Engineer: The target is a translation elongation factor-like protein from Nitrospirota, possibly a single domain of it. The site spans several strands and their neighbouring loops.

Target sequence: MGDERIGSVIKFFDKNSVAAVKLEFGDLAVGDTIHIKGNDTDFKQKVEVMEFDHKPVEKASRGQFTGIKLSKPAKPFDLVFKVT

Starting minibinder: SEEEDARDFERSLRRIRRKFRRNKRRLNRPELYQGARFGGGGIYVIYKDPGMIRLHEEFLELYMELRRRGRKRLASILQEVAIEFFDEVVEMVQ

Computed backbone of the complex, before any changes:
Amino acid sequence: MGDERIGSVIKFFDKNSVAAVKLEFGDLAVGDTIHIKGNDTDFKQKVEVMEFDHKPVEKASRGQFTGIKLSKPAKPFDLVFKVT
Amino acid sequence: SEEEDARDFERSLRRIRRKFRRNKRRLNRPELYQGARFGGGGIYVIYKDPGMIRLHEEFLELYMELRRRGRKRLASILQEVAIEFFDEVVEMVQ
């Protein structure tokens, strides 16, 4: 049981609680559970809403950017792990 | 030591900032960027330029190293510097 690092937070938009995330290493889909870890950040959540350019998406692949609705704030460089 | 780590951090920051300044004219071309809208209309500039991608990776690598060394204060400072740096890039290409 280990978290797989899939990406990092690029920017957090506090108005709608969306993090722009770059998927440097792995894929992500709605329904996955993520663990966000950083200097001031440590929480897990299910990915319920993903977006790109204000449009809902169901998944994002390695190398892509995606917006993820977060339950708590994040900061640039916070690491994103997929819980498996 | 914490003092050695702070000096290494400052040197790395100066190197990264110097790379940006040396490339500023070349990087001020809209075709090297893609704007994407996220949450509430905020715009984030996605880099297509390999140099900017590498600079972002250098920041992330430095952040991870500071955290691995237990240097939370320096890691927080790096996050703030990175926010300012990337906001400057967004302003440059608008």

Analyst: All structures and binding outcomes here are computed predictions, not experimental measurements. Each candidate is compared with the parent sequence, meaning the best design so far.

Engineer: What does A to F at position 75 do? This alanine, in the binder's third helix, only grazes target N39.

Analyst: The candidate is predicted to bind worse and is dropped. It cannot be placed reliably on the target, so crowding by the ring is only a guess.

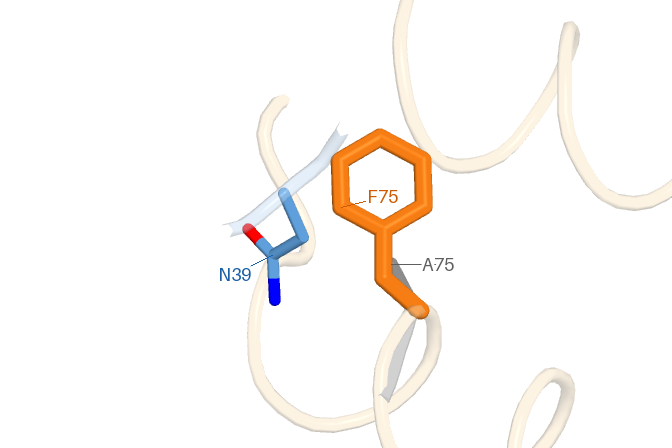
A to F at position 75 near target N39, with the old side chain gray, the new one orange and target residues blue. Only one of the repeated predictions is pictured each time, with dashes for its possible hydrogen bonds; the text goes by what most predictions agree on, which may be fewer bonds.

Engineer: In the same helix, glutamine lies against target K75 and hydrogen-bonds to the P76 backbone. What about Q to E at position 79?

Analyst: That is predicted to impair binding. Glutamate keeps the K75 contact but loses the hydrogen bond, and nearby target D40 and D78 probably repel its negative charge.

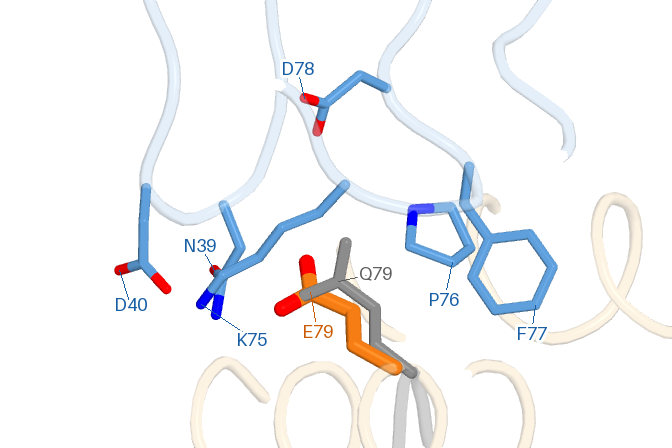
Q to E at position 79, with target D40, K75, P76 and D78.

Engineer: And K to R at position 72? This third-helix lysine touches target N39 and bonds to it through its own backbone.

Analyst: Predicted binding is about the same, so lysine stays. Arginine keeps both contacts and adds a hydrogen bond to the N39 backbone, without evident benefit.

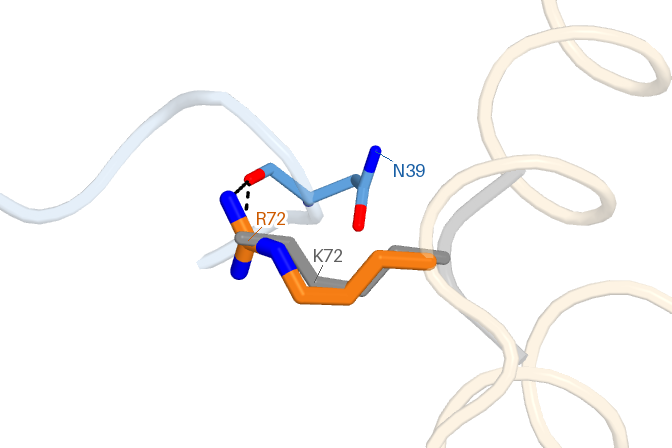
K to R at position 72, beside target N39.

Engineer: Back at the glutamine that meets target K75 and P76, how does Q to Y at position 79 fare?

Analyst: It is predicted to be severely damaging. No dependable arrangement emerges, though a rigid ring may be unable to reproduce glutamine's bond to the backbone.

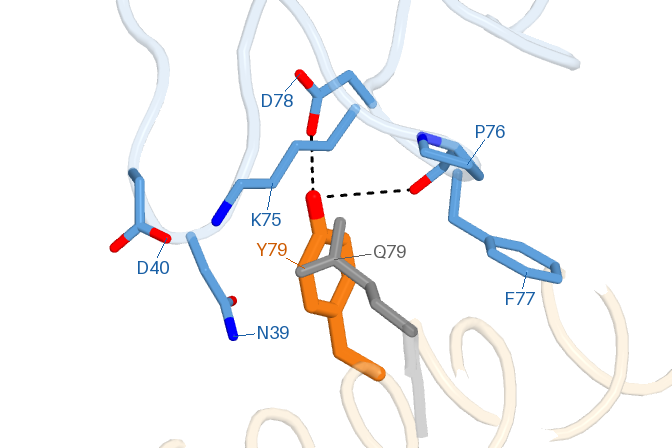
Q to Y at position 79, with target N39, K75, P76 and F77.

Engineer: What about Q to F at position 79, replacing that same glutamine?

Analyst: This candidate is predicted to bind far worse, again with uncertain placement. Together, these swaps suggest the spot suits a slim, neutral hydrogen-bond donor, and glutamine stays.

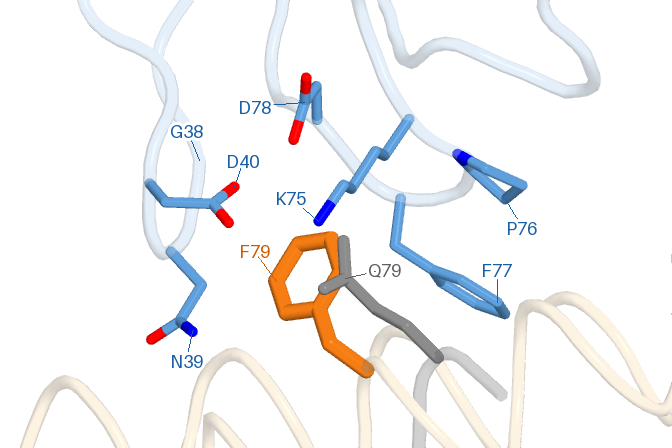
Q to F at position 79, with target N39, K75, P76 and F77.

Engineer: In the binder's second strand, tyrosine rests on target I10 and K11. What follows from Y to L at position 44?

Analyst: It is predicted to improve binding greatly, and this becomes the parent sequence. The binder shifts: leucine meets target D53 and F65, and binder Y47 reaches target I10 and F65, while the first strand loses some contacts. The smaller, nonpolar side chain may let the binder settle better against this hydrophobic patch.

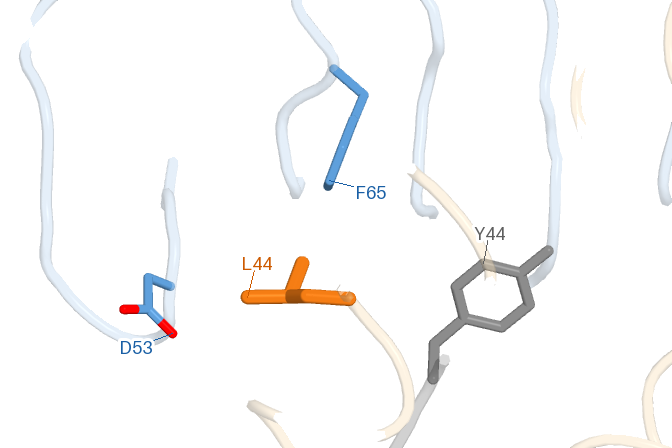
Y to L at position 44, with target D53 and F65 and the old binder overlaid on the new pose.

Engineer: A lysine in a binder loop now touches target F65. How about K to I at position 48?

Analyst: The prediction is much worse binding, so lysine stays. Isoleucine reaches target I10 and F65, but the binder moves and its Y47 loses both. The new side chain may be competing with that neighbour.

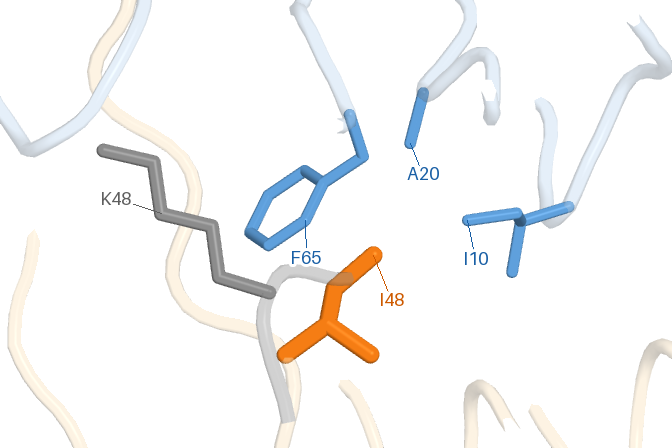
K to I at position 48, with target I10, A20 and F65 and the old binder overlaid on the new pose.

Engineer: Histidine in the second helix hydrogen-bonds to target S8 and contacts I10 and F77. What does H to I at position 56 do?

Analyst: It is predicted to be damaging and is discarded. Of those partners, isoleucine keeps only I10, probably because it lacks histidine's reach and polar atoms.

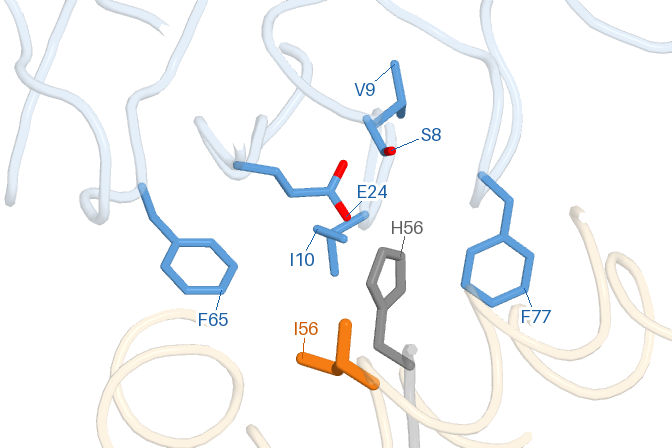
H to I at position 56, with target S8, I10 and F77.

Engineer: And F to M at position 59, where the second helix leans on target F77?

Analyst: This candidate is predicted to bind better and becomes the parent sequence. Methionine still meets F77, while binder M64, R67 and F86 gain contacts with target L79, N39 and K11, respectively. A flexible chain may let the helices seat more comfortably than a ring does.

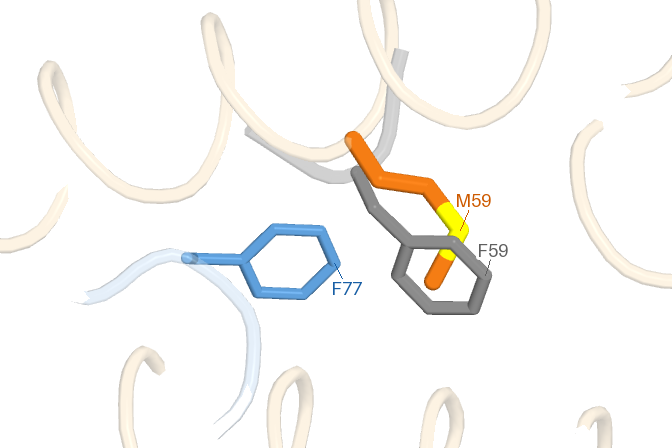
F to M at position 59, beside target F77.

Engineer: A third-helix leucine just brushes target F77. What about L to F at position 78?

Analyst: The swap is predicted to impair binding, so leucine stays. The ring does contact F77, and binder E80 gains a salt bridge to target K75, so the contacts do not explain the result.

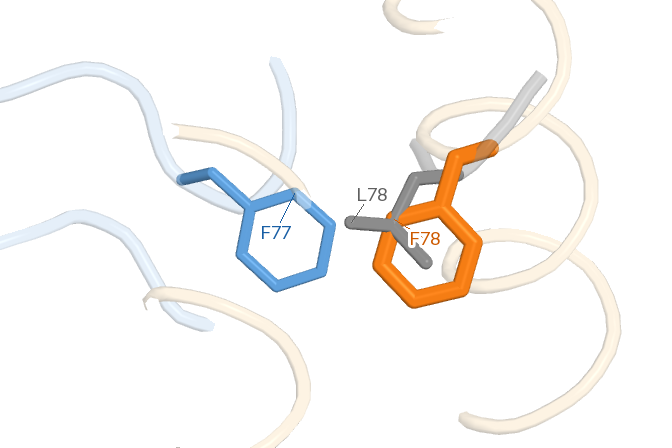
L to F at position 78, beside target F77.

Engineer: How does M to L at position 64 fare? This second-helix methionine touches target R5 and L79.

Analyst: It is predicted to be tolerated, without gain, so methionine stays. Leucine keeps target L79 but loses R5, suggesting the latter contact is dispensable.

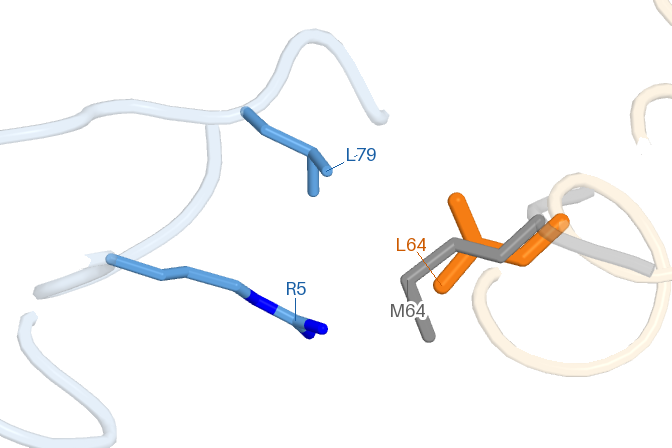
M to L at position 64, with target R5 and L79.

Engineer: Next door, tyrosine lies against target F77 and hydrogen-bonds to the N39 backbone. What about Y to R at position 63?

Analyst: That is predicted to be highly damaging and is rejected. The modelled complex is too uncertain to read, but a charged group plausibly makes a poor substitute for a ring beside F77.

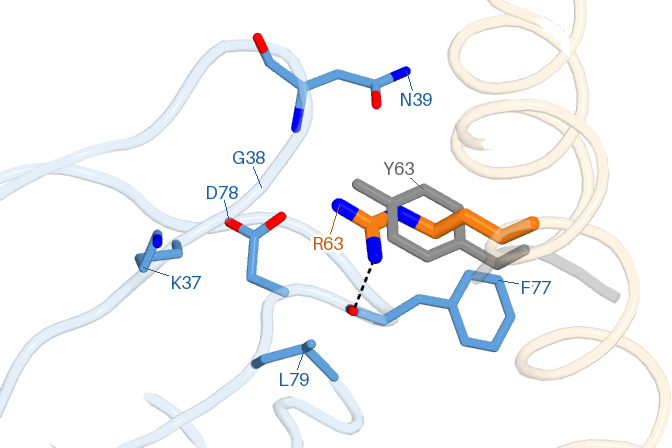
Y to R at position 63, with target G38, N39 and F77.

Engineer: And K to Q at position 72, at the lysine touching target N39?

Analyst: Predicted binding hardly changes, and the parent sequence stands. The contact and backbone bond persist with lysine, arginine and glutamine, so side-chain identity seems secondary.

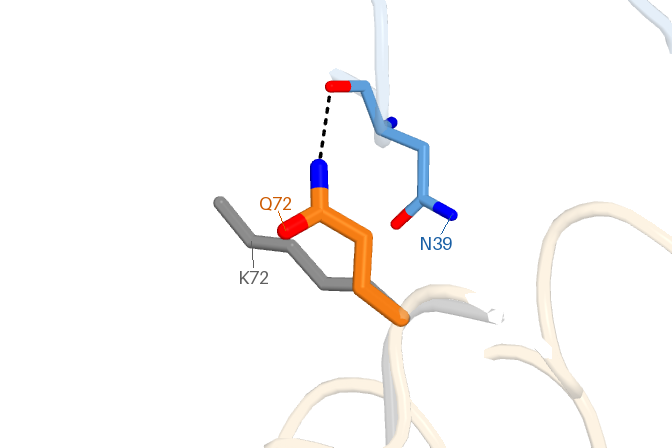
K to Q at position 72, beside target N39.

Engineer: A second-helix arginine contacts target G38 and hydrogen-bonds to N39. What does R to S at position 67 do?

Analyst: It is predicted to be tolerated, though it is not adopted. Serine also bonds to N39, which may be enough here.

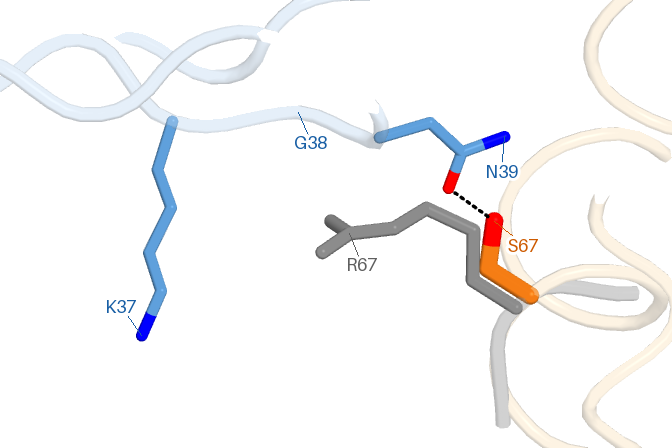
R to S at position 67, with target K37, G38 and N39.

Engineer: How about I to V at position 83, where the third helix meets target P76?

Analyst: The candidate is predicted to bind about equally well, so isoleucine stays. Valine still reaches P76, suggesting the extra carbon adds little.

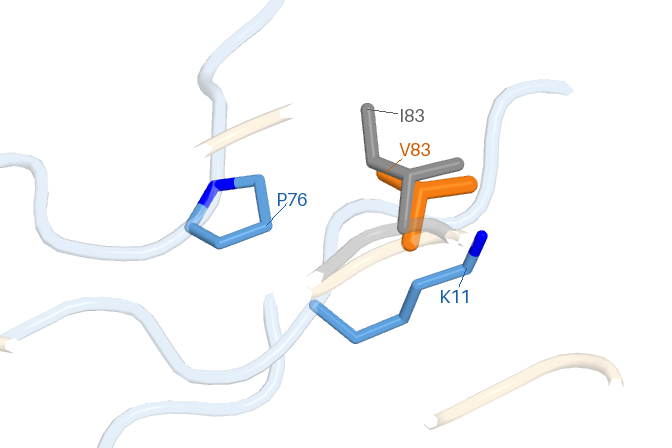
I to V at position 83, with target K11 and P76.

Engineer: A first-strand glycine has no consistent target contact. What comes of G to I at position 35?

Analyst: The swap is predicted to be advantageous and enters the parent sequence. Isoleucine only skims target D53, but binder A36 now contacts target F52 and D53, and binder R37 regains backbone pairing with D53, though some contacts elsewhere go. Beta-branched residues favor strands, so the benefit may come from steadying this one.

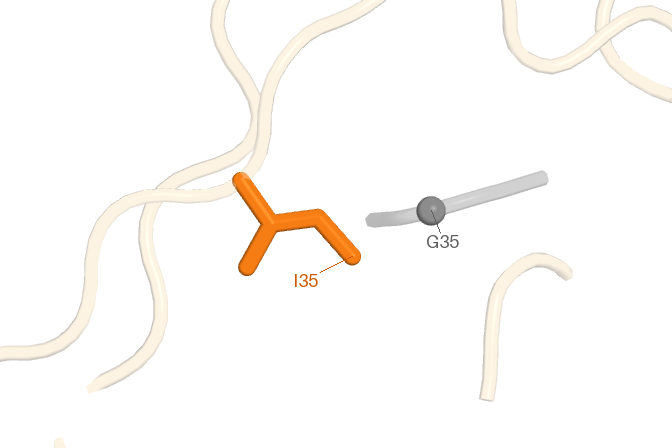
G to I at position 35, with the old binder overlaid on the new pose and no target residue near enough to draw.

Engineer: That arginine pairs its backbone with target D53 and H54 and rests against H54. What about R to Y at position 37?

Analyst: Predicted binding is essentially unchanged, so arginine stays. Tyrosine keeps all those contacts, probably because the hydrogen bonds need only the binder's main chain.

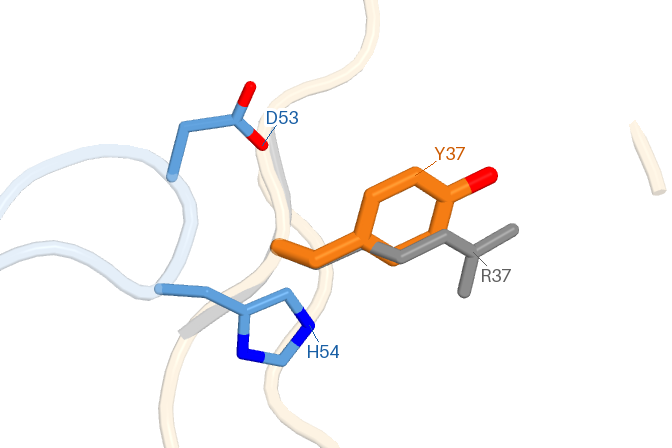
R to Y at position 37, with target D53 and H54.

Engineer: And H to R at position 56? The histidine currently touches target I10 and F77.

Analyst: It is predicted to be tolerated but no better, so histidine stays. Arginine keeps both contacts and adds hydrogen bonds to target S8 and the V9 backbone, plus a salt bridge to E24. The cost of shedding water and ordering a long chain may offset these.

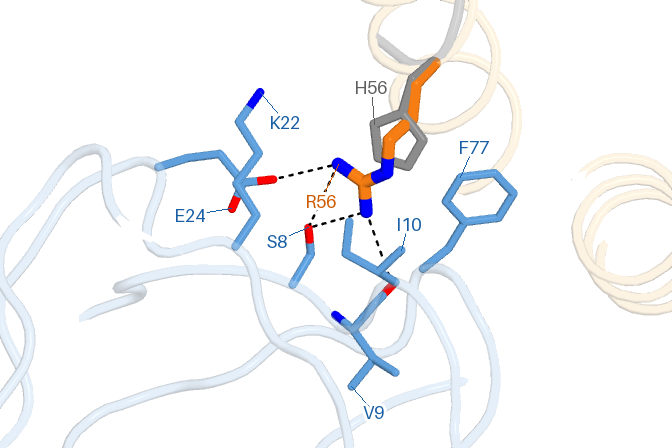
H to R at position 56, with target S8, V9, I10, E24 and F77.

Engineer: What about Y to F at position 63? Tyrosine now contacts target N39 and F77 and bonds to the N39 backbone.

Analyst: The candidate is predicted to bind much the same and is not kept. Phenylalanine touches target G38, N39 and F77 without that bond. Set beside the arginine result, this suggests the ring matters more than the hydroxyl.

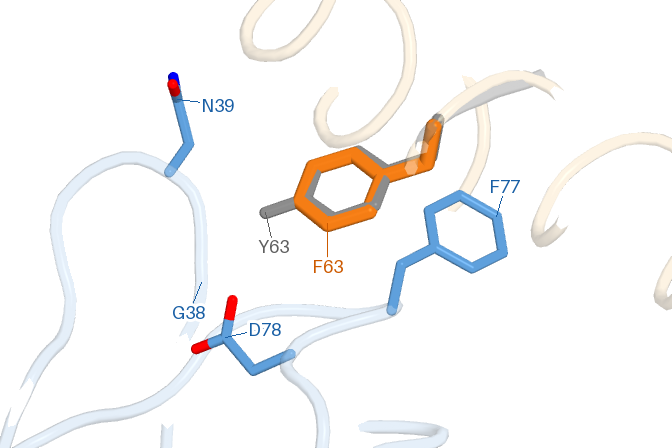
Y to F at position 63, with target G38, N39 and F77.

Engineer: Which design comes out best overall?

Analyst: The one combining Y to L at position 44, F to M at position 59 and G to I at position 35. It is predicted to bind far better than the start, with a confidently modelled interface.

Final sequence: SEEEDARDFERSLRRIRRKFRRNKRRLNRPELYQIARFGGGGILVIYKDPGMIRLHEEMLELYMELRRRGRKRLASILQEVAIEFFDEVVEMVQ

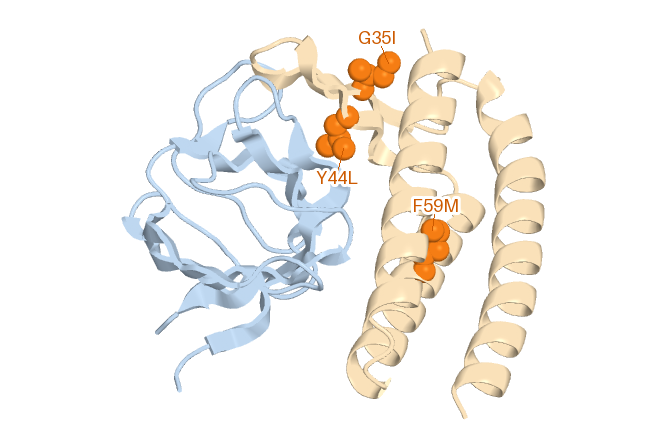
The whole final complex, with the target pale blue, the binder pale orange and side chains that differ from the start as orange spheres.

Engineer: So what does this target want from a binder?

Analyst: In the binder's strands, the predictions favor leucine at 44 against target I10, A20 and F65, and strand-forming isoleucine at 35 near the backbone pairing of position 37 with target D53 and H54. Binder F38 and I46 also cover aromatic target residues, though no swap tests them.

In the helices, they favor flexible, nonpolar methionine at 59 and an aromatic ring at 63 around target F77, histidine or arginine at 56 spanning target I10 and F77, and glutamine at 79 bonding to the backbone of target P76. Binder positions 37, 64, 67, 72 and 83 accept the swaps tried.

They disfavor glutamate or aromatic rings at 79, phenylalanine at 75 or 78, arginine at 63, and isoleucine at 48 or 56. Extra contacts alone do not ensure better predicted binding.